# Designing a minibinder against a Bacillales sporulation protein

Our target is a sporulation protein from Bacillales, or possibly one domain of it: MDKTLGYLREILSNYNDGHNEGRQIYHKLSEGNFTSEGDFVRHLNQKEINFLNKILPNEINYAKEEQDEKRAHELNEVFELLY

Our starting binder has 92 residues: STPEEEAEERRRRERGRAGFSISMAIQTAKSDEELRRRLDAIDAEQRKAGAADPELARQFPVGVDNLLNAFDTPYPEVVERFKARVAELANQ

Modelled complex:
């Protein structure tokens, strides 16, 4: 799995309960064979894009607050491709 | 890489940078007017950075509308303004 997508899947594991899009994206990452974050983003529907646009800024900020600069960087690589 | 591929990559990165600024404005603004002013400022910065790139100018209202919807933004004047802007673009 692409390193960037590994970080994304990790945060999505916290959104499985009560978040249909979170479960859908998590399974897509786990079952898909995406070679890049660009490839992955091209396979998202609009509801999944909206969900990621909602959670990623908060997860990036949280990673920065914990001084996890690698996580913040990798999640931002996905976010730059969405909006 | 081709010039077209490089231009598309630059547009994506500029959009992503703006998207983060927009999302932070949405999450922290304390009023409809404050959000409007901050979004106008981000637009102005994007226009300077994009230097007459018409595709970036067209993408900005669509990107803002997407993020306003994603956050269920509680400021109706801004929400309706960008919804109207997107509808106008769809008729062009």
């Amino acid at each position: 799995m692409d390193k960037t997508l590994g970080y994304l899947r990790e945060i999505l594991s916290n959104y499985n309960d009560g978040h249909n899009e979170g479960r859908q994206i998590y399974h897509k990452l786990s079952e898909g064979n995406f070679t890049s974050e660009g490839d992955f983003v091209r396979h998202l529907n609009q509801k999944e894009i909206n969900f990621l646009n909602k959670i990623l800024p908060n997860e990036i900020n949280y990673a920065k607050e914990e001084q996890d600069e690698k996580r913040a960087h990798e999640l931002n690589e996905v976010f730059e491709l969405l909006y | 890489s081709t010039p077209e591929e490089e231009a598309e990559e630059r547009r994506r990165r500029e959009r992503g940078r703006a998207g983060f600024s927009i999302s932070m404005a949405i999450q922290t603004a304390k009023s409809d007017e404050e959000l409007r002013r901050r979004l106008d400022a981000i637009d102005a910065e994007q226009r300077k950075a994009g230097a007459a790139d018409p595709e970036l100018a067209r993408q900005f209202p669509v990107g803002v509308d997407n993020l306003l919807n994603a956050f269920d933004t509680p400021y109706p004047e801004v929400v309706e303004r960008f919804k109207a802007r997107v509808a106008e673009l769809a008729n062009q």

The site is mostly helical, formed by target residues from Asn50 to Asn61 and from Asn76 to Leu82, with Tyr83 just beyond. Every structure and outcome here is a model's prediction, and none comes from an experiment.

We compare each variant with the parent sequence, the best design so far. Mutations are always in the binder, and carry forward only when a variant beats its parent.

## Gly16Ala and Leu67Pro

In this model, Gly16Ala with Leu67Pro appears to leave the binder worse at binding. Neither design can be placed reliably on the target, so contacts offer no explanation, though proline may disrupt helix 3.

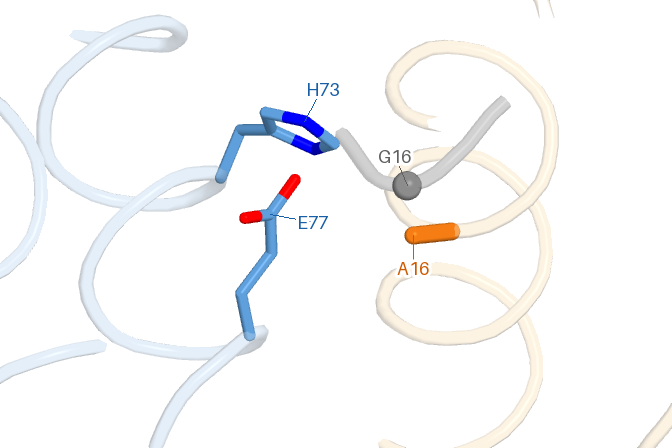
Gly16Ala near target His73 and Glu77, with the old binder overlaid on the new pose: old side chain gray, new orange, target residues blue. These views use one predicted model apiece and draw its polar contacts as dashes; the description keeps to bonds found in a majority of the models.

## Phe20Ile and Ala70Ser

Phe20Ile with Ala70Ser seems to enhance predicted affinity, and we keep both. A definite pose emerges: Ile20, in helix 1, rests against the target's hydrophobic Ile60 and Phe79, while the Ser70 hydroxyl, in helix 3, hydrogen-bonds to target Asn50 and Asn53. Each suits its surroundings, so either could be responsible.

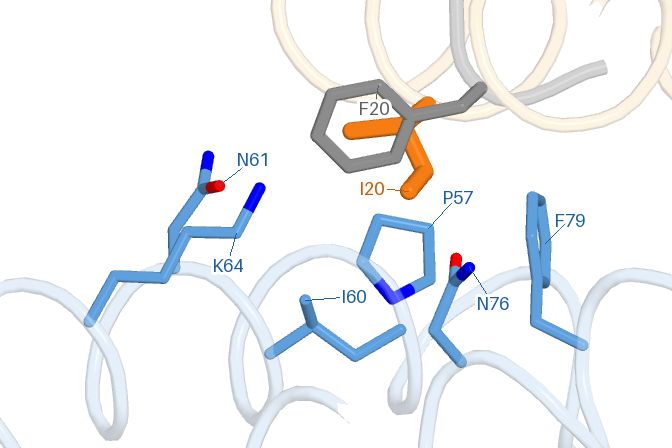
Phe20Ile among target Pro57, Ile60 and Phe79.

## Gly16Asn and Phe60His

Now take Gly16Asn with Phe60His. The modelled hold on the target is far looser, and the pose becomes uncertain. Binder Gly16 had brushed target Phe79, Glu80 and Tyr83, where asparagine may lack room. Binder Phe60 had no steady contact, but could matter to the fold.

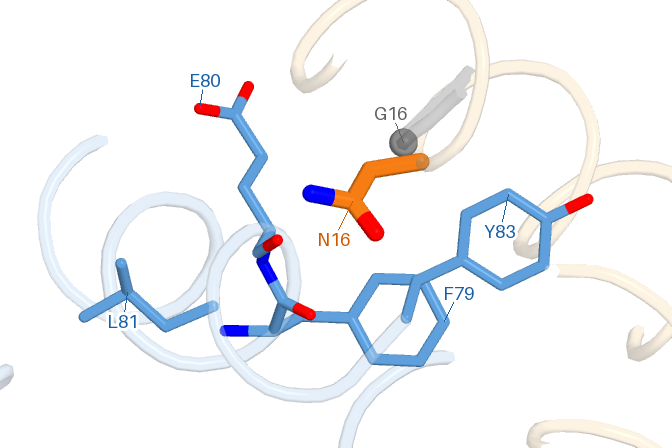
Gly16Asn, overlaid on the parent's pose, near target Phe79, Glu80 and Tyr83.

## Arg15Lys and Met24Thr

The computed verdict on Arg15Lys with Met24Thr is greatly improved binding, and both join the parent sequence. Lys15 still lies against target Tyr83 and adds a hydrogen bond to its backbone. Thr24 trades methionine's packing against target Pro57 and Asn58 for a hydrogen bond to Asn61, a natural partner for a hydroxyl.

Elsewhere, binder Phe60 gains a backbone hydrogen bond to target Tyr83, binder Asn66 bonds to target Gln46, and binder Phe71 meets target Asn53, while binder Gln27 loses its bond to target Asn58. The whole interface seems to resettle, and we cannot credit either mutation alone.

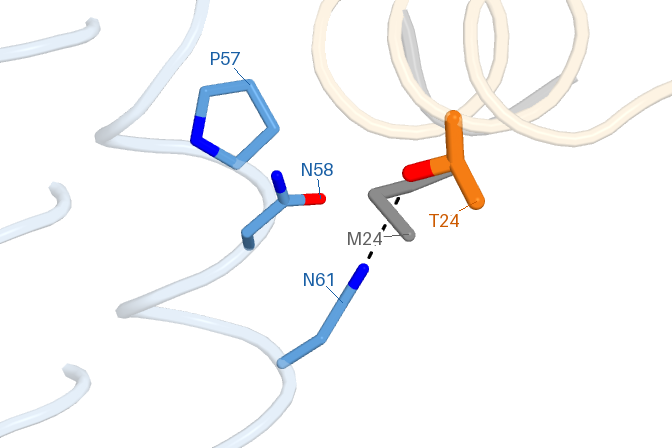
Met24Thr beside target Pro57, Asn58 and Asn61.

## Arg12Lys and Phe71Leu

Swap in Arg12Lys and Phe71Leu, and we expect a weaker binder. Position 12 grazes target Glu80 either way. In a binder loop, Phe71 had lain against target Asn53 and Lys54, which leucine hardly reaches, suggesting that the broad ring is useful.

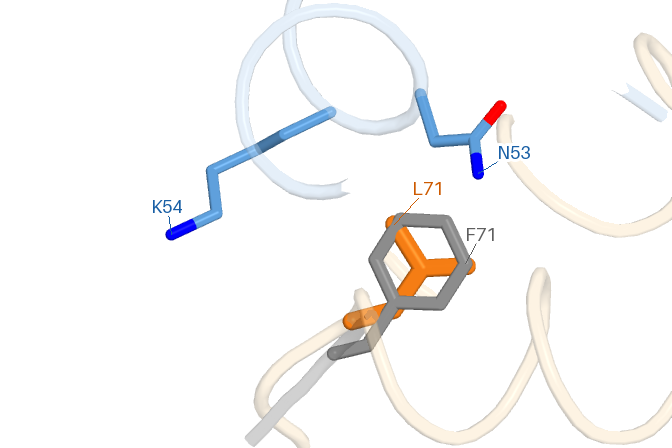
Phe71Leu beside target Asn53 and Lys54.

## Lys15Leu and Val64Leu

Lys15Leu with Val64Leu comes out as a predicted loss. Both positions had packed against target Tyr83 and now only skim it. Leucine also cannot supply lysine's side-chain hydrogen bonding, which may add to the cost.

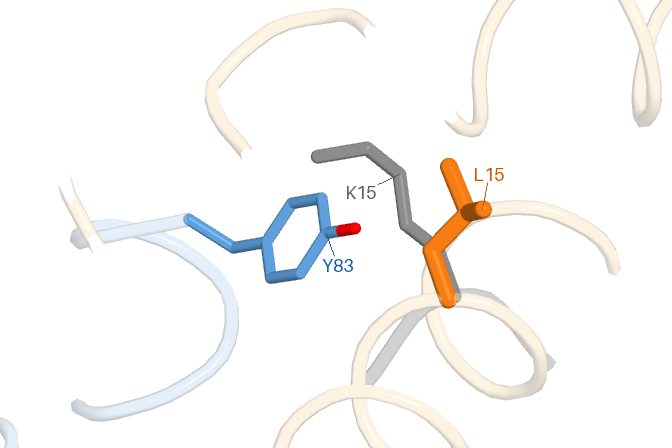
Lys15Leu beside target Tyr83.

## Phe60Tyr and Gly63Leu

In this model, Phe60Tyr with Gly63Leu appears to make binding far worse, leaving no dependable pose. The binder's Phe60 backbone and Gly63 had both approached target Tyr83, so added bulk may crowd that residue out.

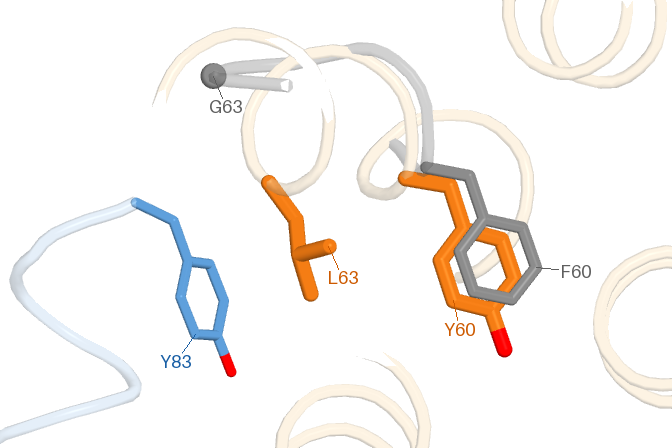
Gly63Leu and Phe60Tyr near target Tyr83.

## Val62Leu and Phe71Glu

Val62Leu with Phe71Glu seems to diminish predicted affinity sharply, and the binder's placement becomes unclear. Val62 had only grazed target Tyr83. The likelier cost is losing the ring against target Asn53 and Lys54, even though glutamate might attract that lysine.

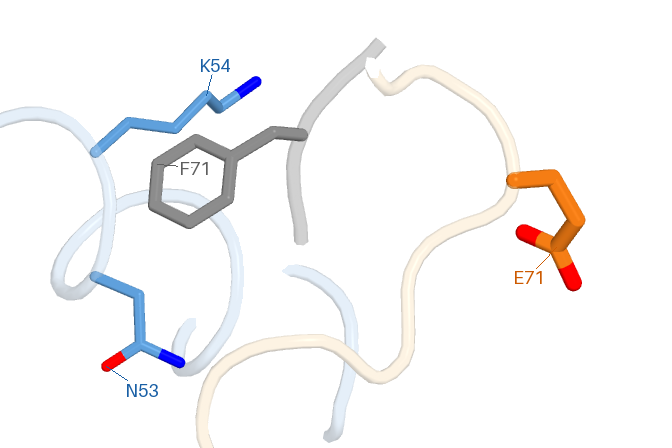
Phe71Glu, overlaid on the parent's pose, beside target Asn53 and Lys54.

## Leu67Asn and Ser70Glu

With Leu67Asn and Ser70Glu, the modelled hold is far looser, without a settled pose. Leu67 had nestled against target Asn53, Phe79 and Tyr83, a largely aromatic patch that probably suits asparagine poorly. Glutamate may also be too long to replace serine's bonds to target Asn50 and Asn53.

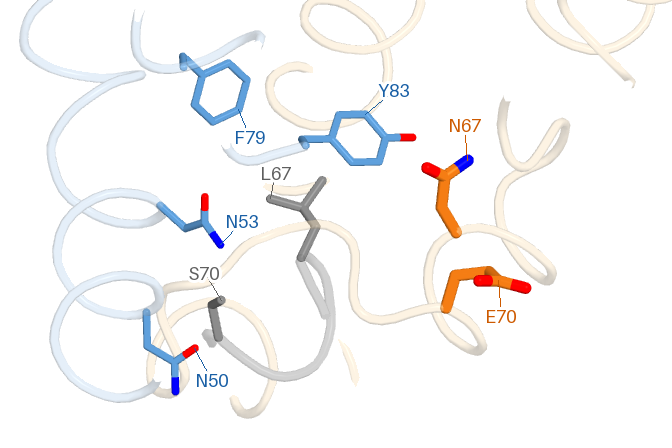
Ser70Glu and Leu67Asn, overlaid on the parent's pose, near target Asn50, Asn53, Phe79 and Tyr83.

## Gly16Val and Ser70Asn

The computed verdict on Gly16Val with Ser70Asn is greatly reduced binding. Val16 adds packing against target Phe79, Glu80 and Tyr83, but Asn70 trades serine's hydrogen bonds for a backbone bond to target Lys54. Bonds from binder Lys15, Phe60 and Asn66 also vanish. Extra contact in one place can accompany a poorer fit overall.

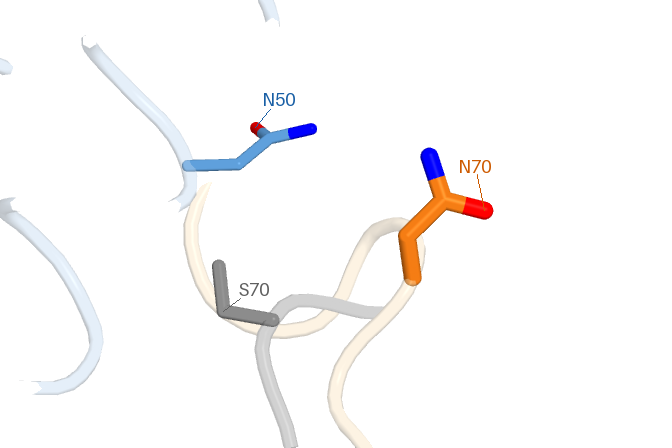
Ser70Asn near target Asn50, with the old binder overlaid on the new pose.

## Gln27Ser and Val64Arg

Put in Gln27Ser and Val64Arg, and we expect a far weaker binder, with no clear pose. Gln27 had lain along target Lys54 and hydrogen-bonded to its backbone, probably beyond serine's reach. Arginine brings bulk and charge where Val64 met target Tyr83.

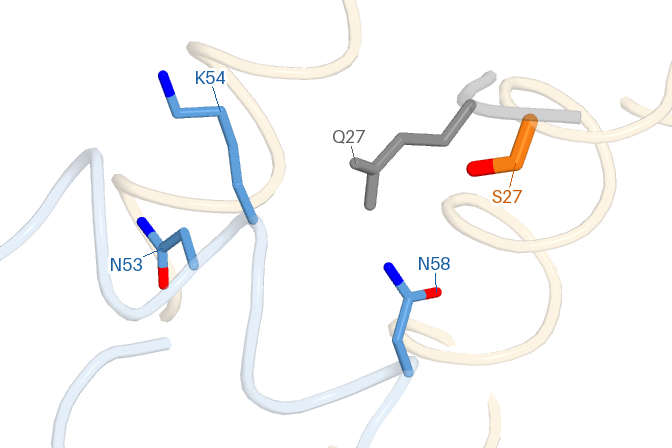
Gln27Ser, overlaid on the parent's pose, near target Asn53, Lys54 and Asn58.

## Gly19Phe, Ser23Ala and Asn66Gln

Together, Gly19Phe, Ser23Ala and Asn66Gln register a predicted gain, and all enter the parent sequence. Phe19 sets a ring against target Phe79 and Tyr83, which glycine scarcely touched. Ala23 keeps the contact with the target's nonpolar Pro57. Gln66 gives up the bond to target Gln46, and binder Lys15 and Phe60 lose theirs to target Tyr83. Aromatic packing plausibly outweighs those losses, though no variant isolates it.

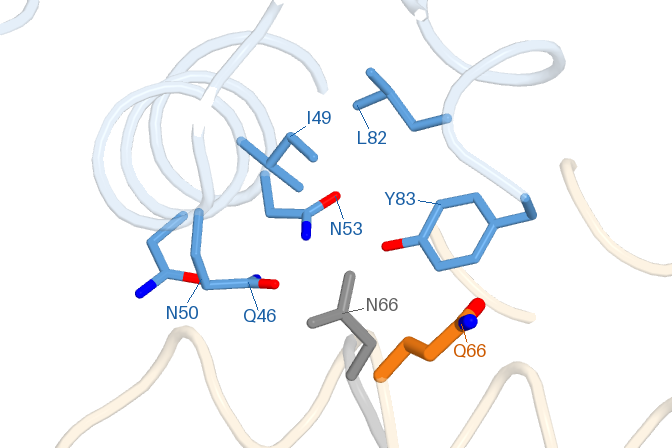
Asn66Gln among target Gln46, Asn53, Leu82 and Tyr83.

## Arg13Met and Phe71Ser

In this model, Arg13Met with Phe71Ser appears to leave binding far worse and the pose unresolved. Arg13 had no steady target contact, so suspicion falls on serine, too small to cover target Asn53 and Lys54 as phenylalanine did.

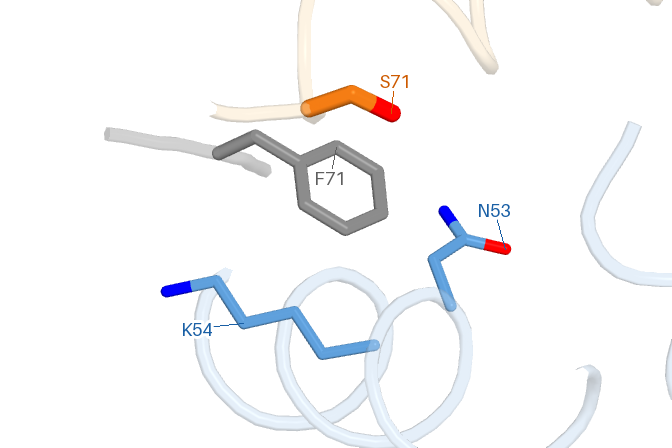
Phe71Ser beside target Asn53 and Lys54.

## Gln27Trp and Asn69Gln

Gln27Trp with Asn69Gln seems to cut predicted affinity steeply. Trp27 loses the bond to the backbone of target Lys54, and position 69 loses a faint touch on target Asn50. Binder Arg13 and Lys15 gain contacts, but binder Arg12 loses its salt bridge to target Glu80, and binder Ser70 its hydrogen bonds. The bulky ring may shift the whole binder.

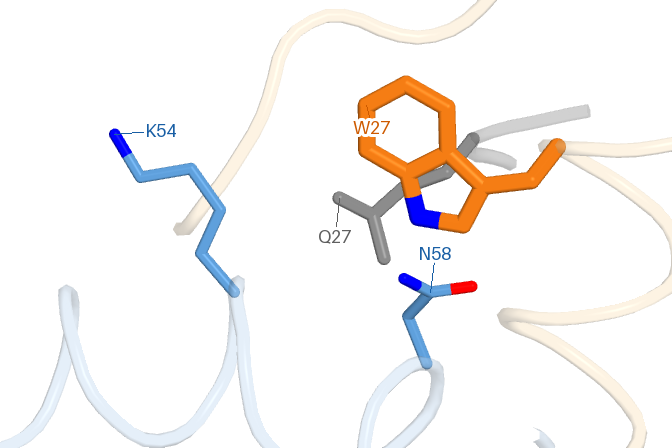
Gln27Trp beside target Lys54 and Asn58.

## Arg12Asn, Arg13Met and Ile20Leu

With Arg12Asn, Arg13Met and Ile20Leu, the modelled grip is far looser and the pose unreliable. Neutral Asn12 cannot form the salt bridge to target Glu80, and leucine's different branching may fit target Pro57, Ile60 and Phe79 less well. We cannot separate these effects from that of Met13.

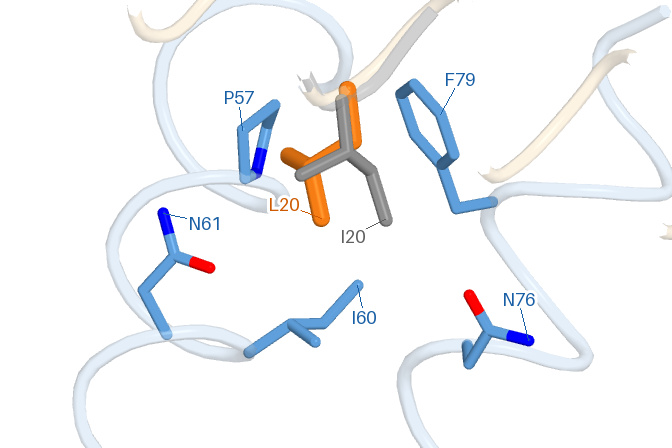
Ile20Leu, overlaid on the parent's pose, among target Pro57, Ile60 and Phe79.

## Gln27Ser and Gly63Val

The computed verdict on Gln27Ser with Gly63Val is much reduced binding. Val63 gains packing against target Tyr83, but Ser27 loses hold of target Lys54, and binder Thr24 no longer bonds to target Asn61. The new packing apparently cannot make up for those polar anchors.

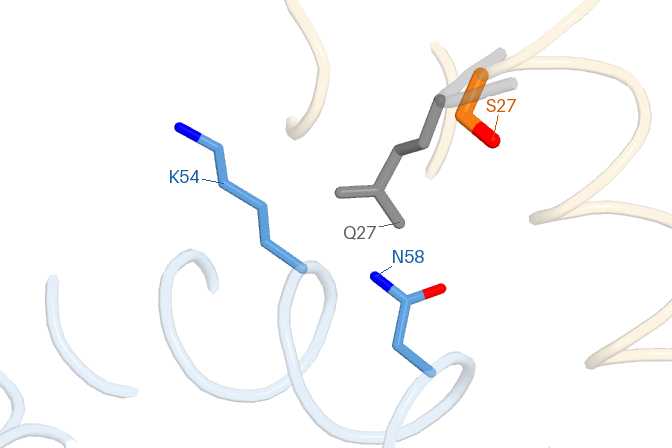
Gln27Ser beside target Lys54 and Asn58.

## Arg13Tyr, Gln27Glu and Phe71His

Swap in Arg13Tyr, Gln27Glu and Phe71His, and we expect a far weaker binder, of uncertain placement. Glutamate has glutamine's shape but cannot donate a hydrogen bond to the backbone of target Lys54. Histidine offers that same residue a smaller, more polar ring. Either could hurt, while position 13 had no steady contact to lose.

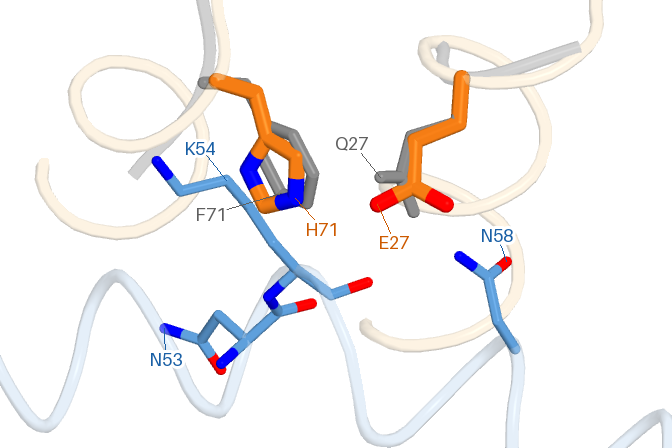
Gln27Glu and Phe71His, overlaid on the parent's pose, near target Asn53, Lys54 and Asn58.

## Gly16Met and Gln27Tyr

Gly16Met with Gln27Tyr comes out as a large predicted loss, with no trustworthy pose. Methionine may crowd target Phe79, and a rigid tyrosine probably cannot reproduce glutamine's bond to target Lys54.

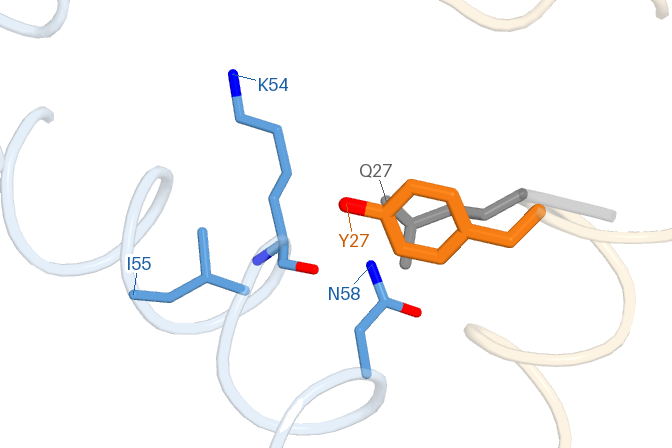
Gln27Tyr, overlaid on the parent's pose, near target Lys54, Ile55 and Asn58.

## What this target wants from a binder

The best design carries Arg15Lys, Gly19Phe, Phe20Ile, Ser23Ala, Met24Thr, Asn66Gln and Ala70Ser. Its interface is confidently modelled, and it is predicted to bind far better than the start.

Here is its sequence: STPEEEAEERRRREKGRAFISIATAIQTAKSDEELRRRLDAIDAEQRKAGAADPELARQFPVGVDQLLNSFDTPYPEVVERFKARVAELANQ

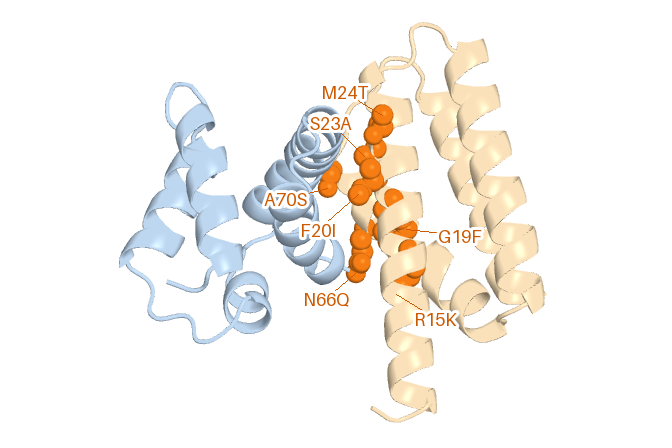
The final complex, with the target pale blue, the binder pale orange and side chains that differ from the start as orange spheres.

The predictions favor a hydrophobic center on binder helix 1: an aromatic ring at 19 against target Phe79 and Tyr83, isoleucine at 20 against target Pro57, Ile60 and Phe79, and a small residue at 23 against Pro57. Binder Leu67 and Phe71 add packing at target Asn53, with the ring also covering Lys54.

Around that center, they favor polar side chains of matching reach: arginine at 12 for target Glu80, threonine at 24 for target Asn61, glutamine at 27 for the backbone of target Lys54, and serine at 70 for target Asn50 and Asn53.

They argue against enlarging binder Gly16 or Gly63, and against replacing binder Gln27, Leu67, Ser70 or Phe71. Every variant that does so fares worse in the model, although each carries other mutations, so these individual preferences remain inferences.